# Exploring a minibinder against alkyl hydroperoxide reductase

Target, alkyl hydroperoxide reductase from Sporocytophaga (possibly one domain of it): MRRVIVFTFTILLAIIFRSYSQQIQVVNYEQLDKIINDTKDSVVVVNFWATWCKPCIEELPYFAEAGMSSKNKPVKFLFVSMDFTSKKDKAEDVFSRSKLPGKVVLLNEDPNIWINKLNPQWGGDIPYTFLQDKKGNRTHYPKTFATSEELINLIKKELIKQ

Starting binder, 87 residues: MLREIAEEVAEALRKKGLRVVRVELDEESNLATVAAYSKDRTRLRLFPVKEEKEGGKLREVIIRSSDGVVSIPAEELDEIERKLRVD

Backbone model:
């Protein structure tokens, strides 16, 4: 009886802790931009997606593989959900199940405002990825990646730059 | 009103040959998302729709299109199809 009570309490604490550690951060565009630019001495891979975007979801395994390939290298990954805040838990679930590297945030701001600030050549189509080099220069990829090797090679190219 | 406007945007996109796959509203932000596949179906195009109100009355609707943001006055909502571009 005493060991059953301790085991049940330990399971309950693990569930609570897991719930808190999985909370997605909700940000506006200024906060997102700061998160990206505060990342020092690394290439930053930034991917825009949504839970309802089938081609976004289909390419996520390539980012998981790119994360494994970039382990112990100065590469950081940031996944930016364009879901409404009412879908926050679903976005967290998809991110966690996809075993993605790095972090996920939910961008809660009117896309009519921030898309042009990010890239005036972007129409808002997703999936959308950009790589920021260590100097803060951004290279934009308005595309769905065909393979993990395509993405990995782009990351390696950015790492070689000074 | 936002749902009705977003559904009119979706219908206008369908008439222009796009496959609309999502119409979702967020009443708290007065924002809707209409999403349609690109021609090659490799990507989704977003058409955010926002109501701008003044004194509780609809003043205009802001819609993102491929050529930028389009503002449609409340008295011109029957112009959505004509003003919306998908090039």
């Amino acid at each position: 009886m005493r060991r059953v009570i301790v085991f049940t309490f330990t399971i309950l604490l693990a569930i609570i802790f897991r719930s808190y550690s999985q909370q997605i951060q909700v940000v506006n565009y200024e906060q997102l931009d700061k998160i990206i630019n505060d990342t020092k001495d690394s290439v930053v891979v930034v991917n825009f997606w949504a839970t309802w975007c089938k081609p976004c979801i289909e390419e996520l395994p390539y980012f998981a593989e790119a994360g494994m390939s970039s382990k112990n290298k100065p590469v950081k990954f940031l996944f930016v959900s364009m879901d409404f805040t009412s879908k926050k838990d679903k976005a967290e679930d998809v991110f966690s199940r996809s075993k993605l590297p790095g972090k996920v945030v939910l961008l809660n701001e009117d896309p009519n405002i921030w898309i042009n600030k990010l890239n005036p050549q972007w129409g808002g189509d997703i999936p959308y990825t950009f790589l920021q080099d260590k100097k803060g220069n951004r290279t934009h990829y308005p595309k769905t990646f065909a393979t993990s090797e395509e993405l990995i090679n782009l990351i390696k190219k950015e790492l070689i730059k000074q | 009103m936002l749902r009705e406007i977003a559904e009119e945007v979706a219908e206008a996109l369908r008439k222009k040959g796009l496959r609309v796959v999502r119409v979702e509203l967020d009443e708290e932000s007065n924002l809707a998302t209409v999403a349609a596949y690109s021609k090659d179906r490799t990507r989704l195009r977003l058409f955010p729709v926002k109501e701008e109100k003044e004194g509780g009355k609809l003043r205009e609707v802001i819609i993102r299109s491929s050529d930028g943001v389009v503002s449609i006055p409340a008295e011109e909502l029957d112009e959505i199809e004509r003003k919306l571009r998908v090039d």

The binder's strands face target W52, C53, P55, M82 and F84, a helical patch at P111, N112 and I115, and loops spanning G124 to P127 and P142 to T144. All structures and binding changes here are computed, not measured. Each mutant is built from the running best and compared with it.

## 1. What does R45K do?

Binder R45, on strand 3, rests against target D125.

Result: The substitution is predicted to be harmless. Lysine keeps the contact and adds a salt bridge to D125, with no evident benefit.

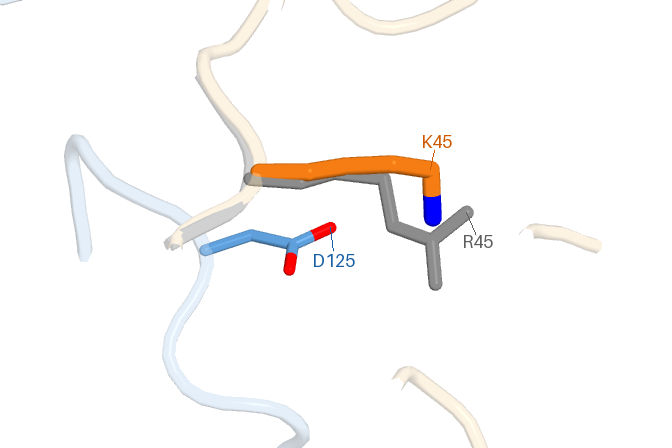
R45K beside target D125, with the old side chain gray, the new one orange and target residues blue. Here and below, any dashes link polar atoms that lie close in one sampled model; the text counts only contacts that most of the models share.

## 2. How do L46F and R64S fare together?

Binder L46, on strand 3, touches target W52, M82 and I126. Binder R64, on strand 4, contacts target I115 and hydrogen bonds with N112 and N116.

Result: Predicted affinity is lower. Phenylalanine trades I126 for target P111, I115 and G124, while serine keeps only a hydrogen bond to N112. Either the bulky ring or the shortened reach could be responsible.

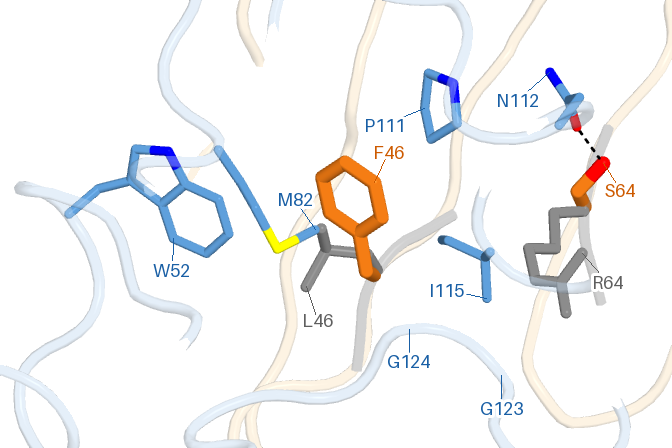
L46F and R64S with target W52, M82, P111, N112, I115 and G124.

## 3. What follows from R43M?

Binder loop residue R43 lies along target D125 to P127, P142 and K143, hydrogen bonding to their backbone.

Result: The mutant ranks about the same. Methionine covers the same residues without those bonds, suggesting they contribute little overall.

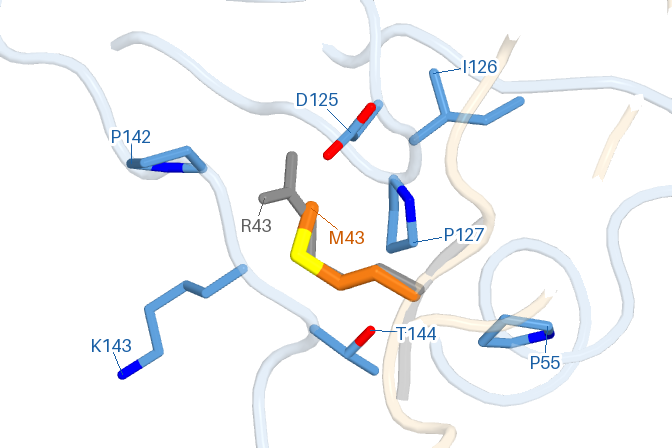
R43M among target D125, I126, P127, P142 and K143.

## 4. What happens with Y37E and L44I?

Binder Y37, on strand 2, touches target P55. Binder L44, on strand 3, sits against target W52, C53 and P55 and forms a backbone hydrogen bond with I126.

Result: The pair is predicted to be harmless. Glutamate makes no lasting contact, while isoleucine, also nonpolar, preserves leucine's interactions.

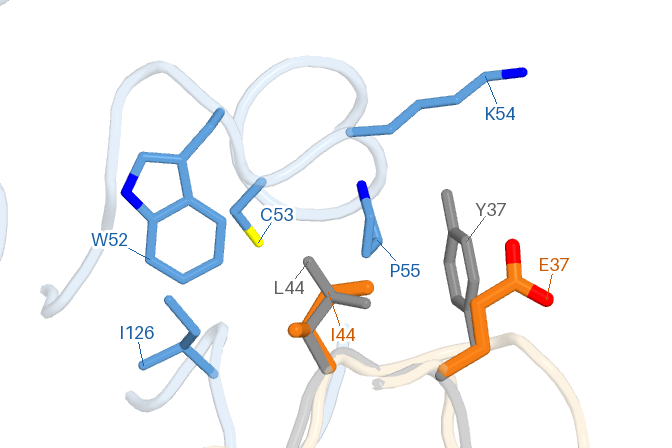
Y37E and L44I near target W52, C53, P55 and I126.

## 5. How do L44V and R45S compare?

Binder L44 covers target W52, C53 and P55, and its neighbor R45 meets target D125.

Result: Predicted affinity is essentially unchanged. The smaller valine reaches the same residues and serine hydrogen bonds to D125, so neither position seems to need a long side chain.

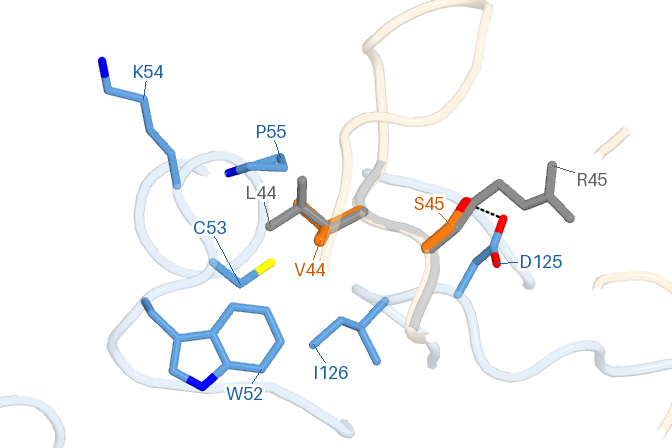
L44V and R45S with target W52, C53, P55 and D125.

## 6. What does E24M change?

Binder E24, on strand 1, touches target F84 and forms a salt bridge with target K87.

Result: The mutant underperforms in silico. Methionine contacts target W52 and F84 but gives up the bridge, and binder T33 loses F84. A nonpolar side chain may suit this spot poorly, though the contacts do not settle why.

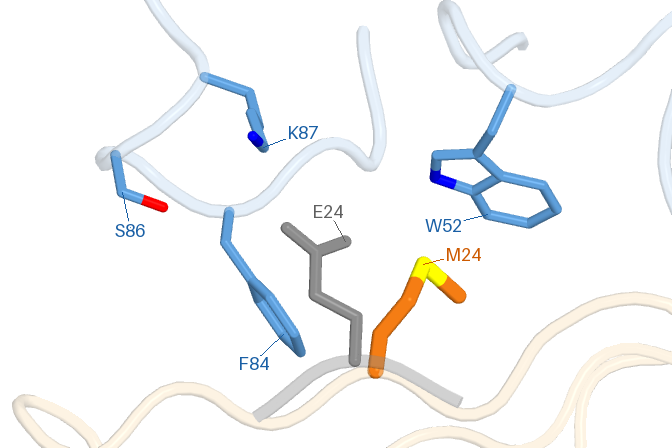
E24M near target W52, F84 and K87.

## 7. What comes of T33I and L84V?

Binder T33, on strand 2, lies against target W52 and F84. Binder L84, in a loop, has no persistent target contact.

Result: The pair is predicted to stabilize the complex and becomes the running best. Isoleucine meets the same rings, and binder E24 gains target W52. Replacing a hydroxyl with hydrocarbon plausibly suits this aromatic surface. Valine stays off the interface, but its contribution cannot be separated.

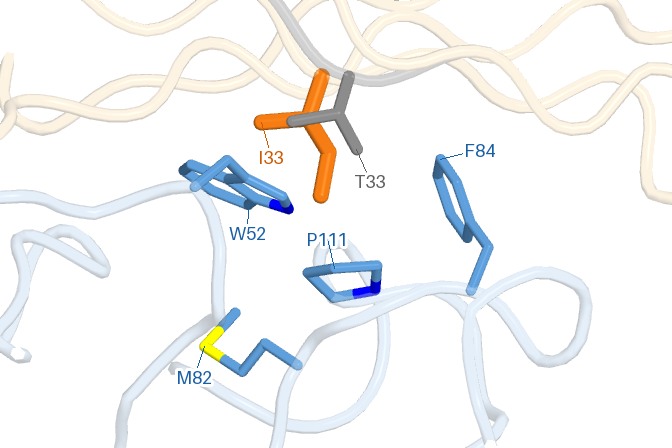
T33I with target W52, M82, F84 and P111.

## 8. How do R41P and R43I perform?

In the binder loop, R41 makes no steady contact, while R43 hydrogen bonds to the backbone of target D125, P127 and P142.

Result: The ranking hardly moves. Proline grazes target P55, and isoleucine touches only D125 and K143. The arginine's hydrogen bonds again appear dispensable.

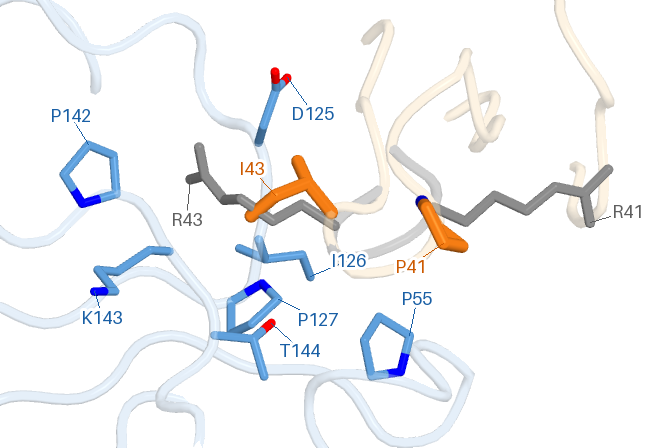
R41P and R43I near target P55, D125, P127 and K143.

## 9. What is the effect of R64E?

In the running best, binder R64 leans on target N112 and hydrogen bonds to its backbone.

Result: This substitution is predicted to be harmful. Glutamate only brushes N112. It is shorter and cannot donate a hydrogen bond, which may explain the loss.

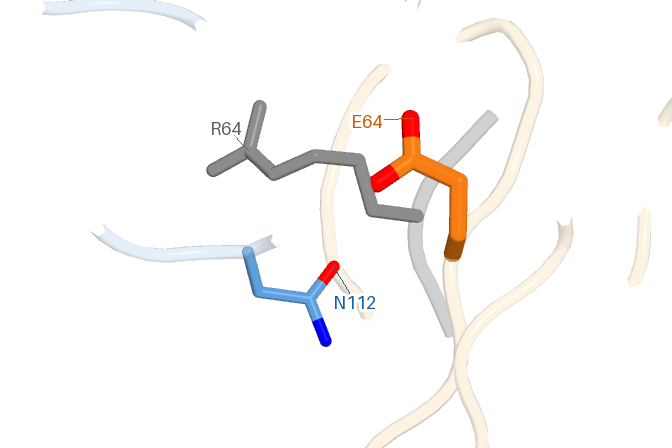
R64E beside target N112.

## 10. How does L44K fare?

Binder L44 nestles against target W52, C53 and P55, with its backbone bonded to I126.

Result: Predicted affinity is far lower. Lysine retains these contacts, although binder Y37 loses P55. The likely cost is placing a charge against a nonpolar patch that accepted isoleucine and valine.

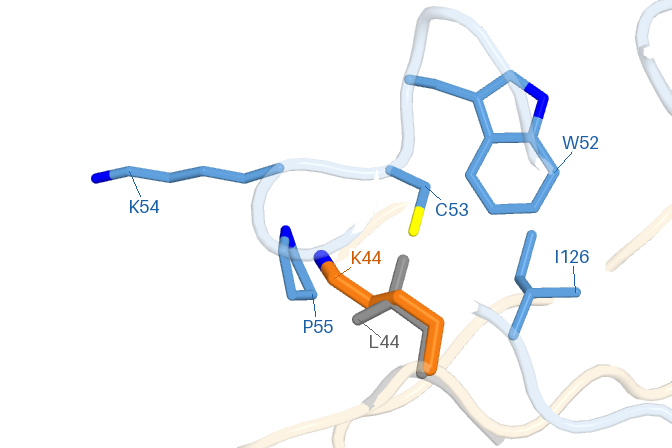
L44K against target W52, C53, P55 and I126.

## 11. What does P48F do?

Binder P48, on strand 3, touches target P111.

Result: The mutant outperforms the running best in silico and replaces it. Phenylalanine reaches target M82, P111, I115 and G124, probably filling nonpolar space that proline left open. Binder L46 loses M82 but gains a backbone hydrogen bond to target D125, and binder R64 loses its bond to the N112 backbone.

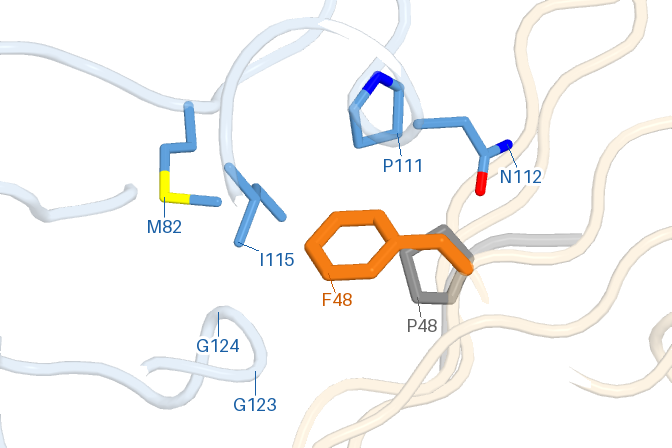
P48F among target M82, P111, I115 and G124.

## 12. What happens with Y37K?

The ring of binder Y37 rests on target P55.

Result: The change is predicted to be harmless. Lysine, like glutamate earlier, holds no target contact, so the ring appears optional.

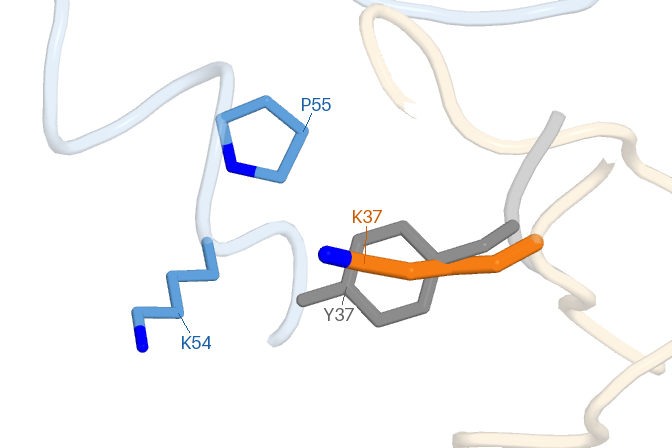
Y37K near target K54 and P55.

## 13. How do L31S and I62V compare?

Binder L31, on strand 2, touches target F84 and P111. Binder I62, on strand 4, just skims target N112.

Result: The mutant ranks level with the running best. Serine keeps only F84 and valine loses contact, suggesting that the forfeited interactions are peripheral.

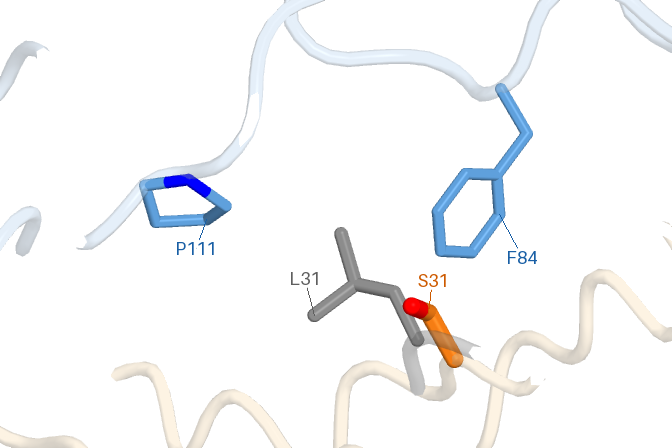
L31S beside target F84 and P111.

## 14. What follows from E24K and R43H?

Binder E24 now touches target W52 and F84 while pairing with K87. Binder R43 spans target D125, P127, P142 and K143.

Result: Predicted affinity stays about the same. Lysine keeps both rings but loses the salt bridge, histidine touches only D125, and binder R45 gains a bridge to D125. Unless these changes offset each other, losing the K87 bridge does not by itself explain the E24M outcome.

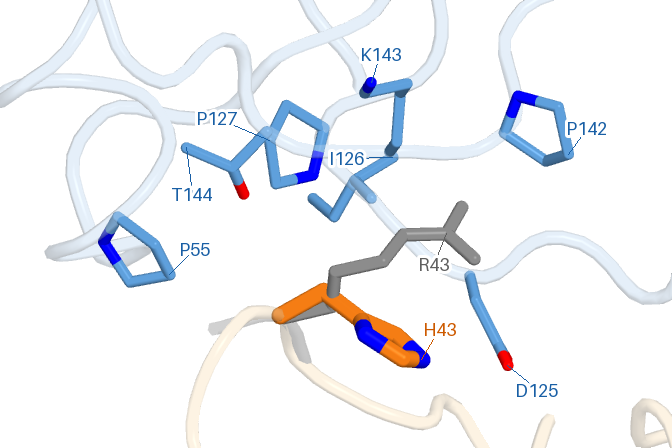
R43H near target D125, P127, P142 and K143.

## 15. What does T42I change?

Binder loop residue T42 hydrogen bonds through its backbone to target T144.

Result: The substitution is predicted to be neutral. Isoleucine keeps the bond, as expected for a backbone interaction. A salt bridge appears between binder K50 and target D110 without improving the ranking.

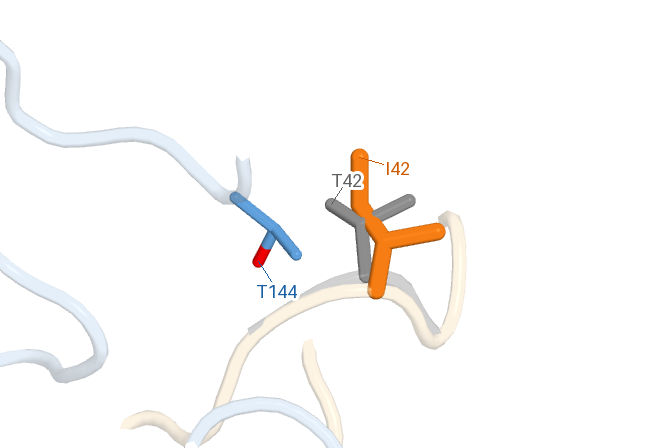
T42I beside target T144.

## 16. How do R43E and E52W perform?

Binder R43 bonds to the backbone of target D125, P127 and P142. Binder E52, on strand 3, sits near the like charge of target D110.

Result: The mutant performs comparably in silico. Glutamate touches target I126, P127 and K143 and bonds to the T144 backbone, while binder R41 pairs with D125. The new tryptophan finds no stable contact. This loop seems able to swap polar partners.

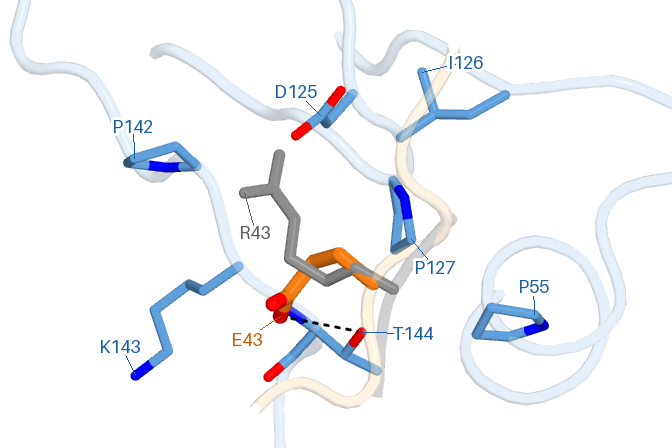
R43E among target D125, I126, P127, K143 and T144.

## 17. What is the effect of L44M?

Binder L44 contacts target W52, C53 and P55 and bonds to the I126 backbone.

Result: The change is predicted to be harmless. Methionine preserves all of this, supporting the idea that nonpolar character matters more here than shape.

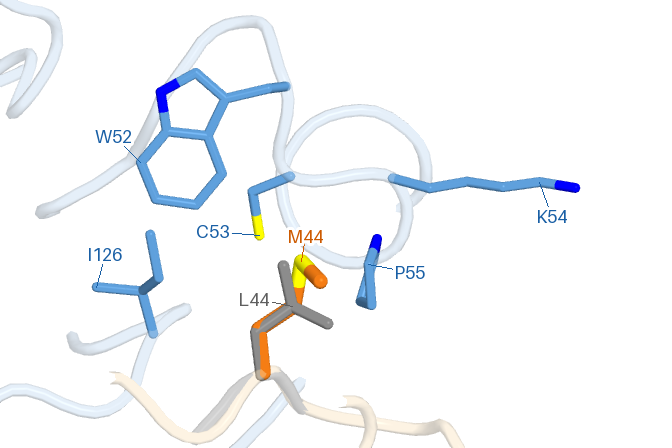
L44M against target W52, C53, P55 and I126.

## 18. What comes of I33K and L44V?

Binder I33 touches target W52 and F84, while binder L44 covers target W52, C53 and P55.

Result: The pair is predicted to destabilize the complex. Lysine leaves W52, keeps F84 and hydrogen bonds to the target M82 backbone. Valine retains leucine's contacts and was tolerated in mutant 5, so the charge beside the aromatic rings is the likelier cause, though it is not tested alone.

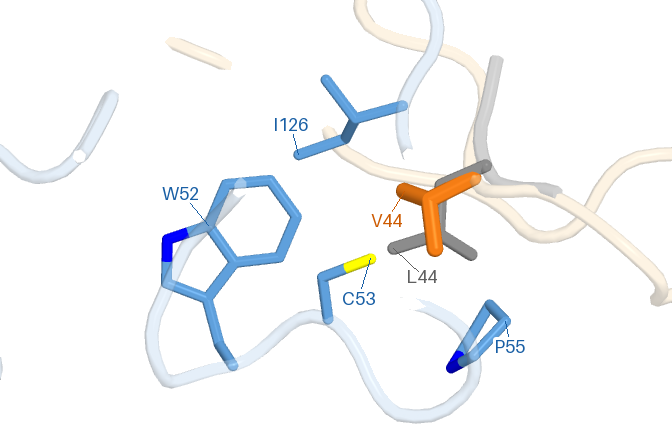
L44V with target W52, C53, P55 and I126.

## What this target wants from a binder

The overall best is mutant 11, which carries T33I, L84V and P48F. It ranks far better than the start, and its predicted interface is confident.

Final binder: MLREIAEEVAEALRKKGLRVVRVELDEESNLAIVAAYSKDRTRLRLFFVKEEKEGGKLREVIIRSSDGVVSIPAEELDEIERKVRVD

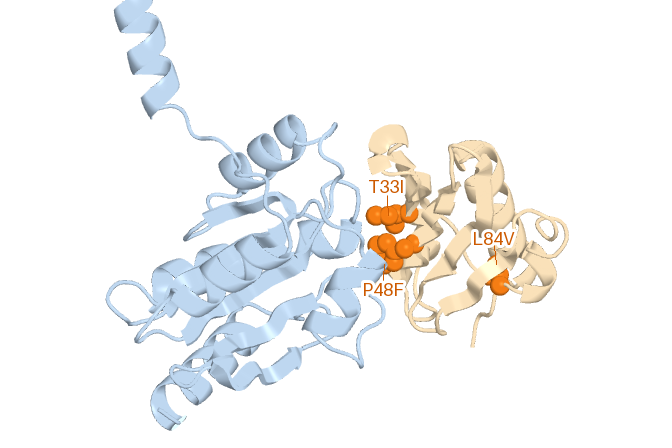
The final complex, with the target pale blue, the binder pale orange and side chains that differ from the start as orange spheres.

The predictions favor a nonpolar core on the binder's strands. Binder position 44 takes leucine, isoleucine, valine or methionine against target W52, C53 and P55, with its backbone bonded to I126. Position 48 favors phenylalanine over proline against target M82, P111 and I115. Position 33 appears to prefer isoleucine against target W52 and F84, although the evidence comes from paired substitutions.

Around that core, the predictions favor keeping binder R64 near target N112, a charged residue at binder position 24, and, more tentatively, binder L46. Binder positions 31, 37, 41, 42, 43, 45, 52 and 62 accept the replacements tried, and extra salt bridges bring no clear predicted gain.

They argue most strongly against lysine at binder position 44, and also against E24M, R64E, L46F combined with R64S, and probably lysine at position 33.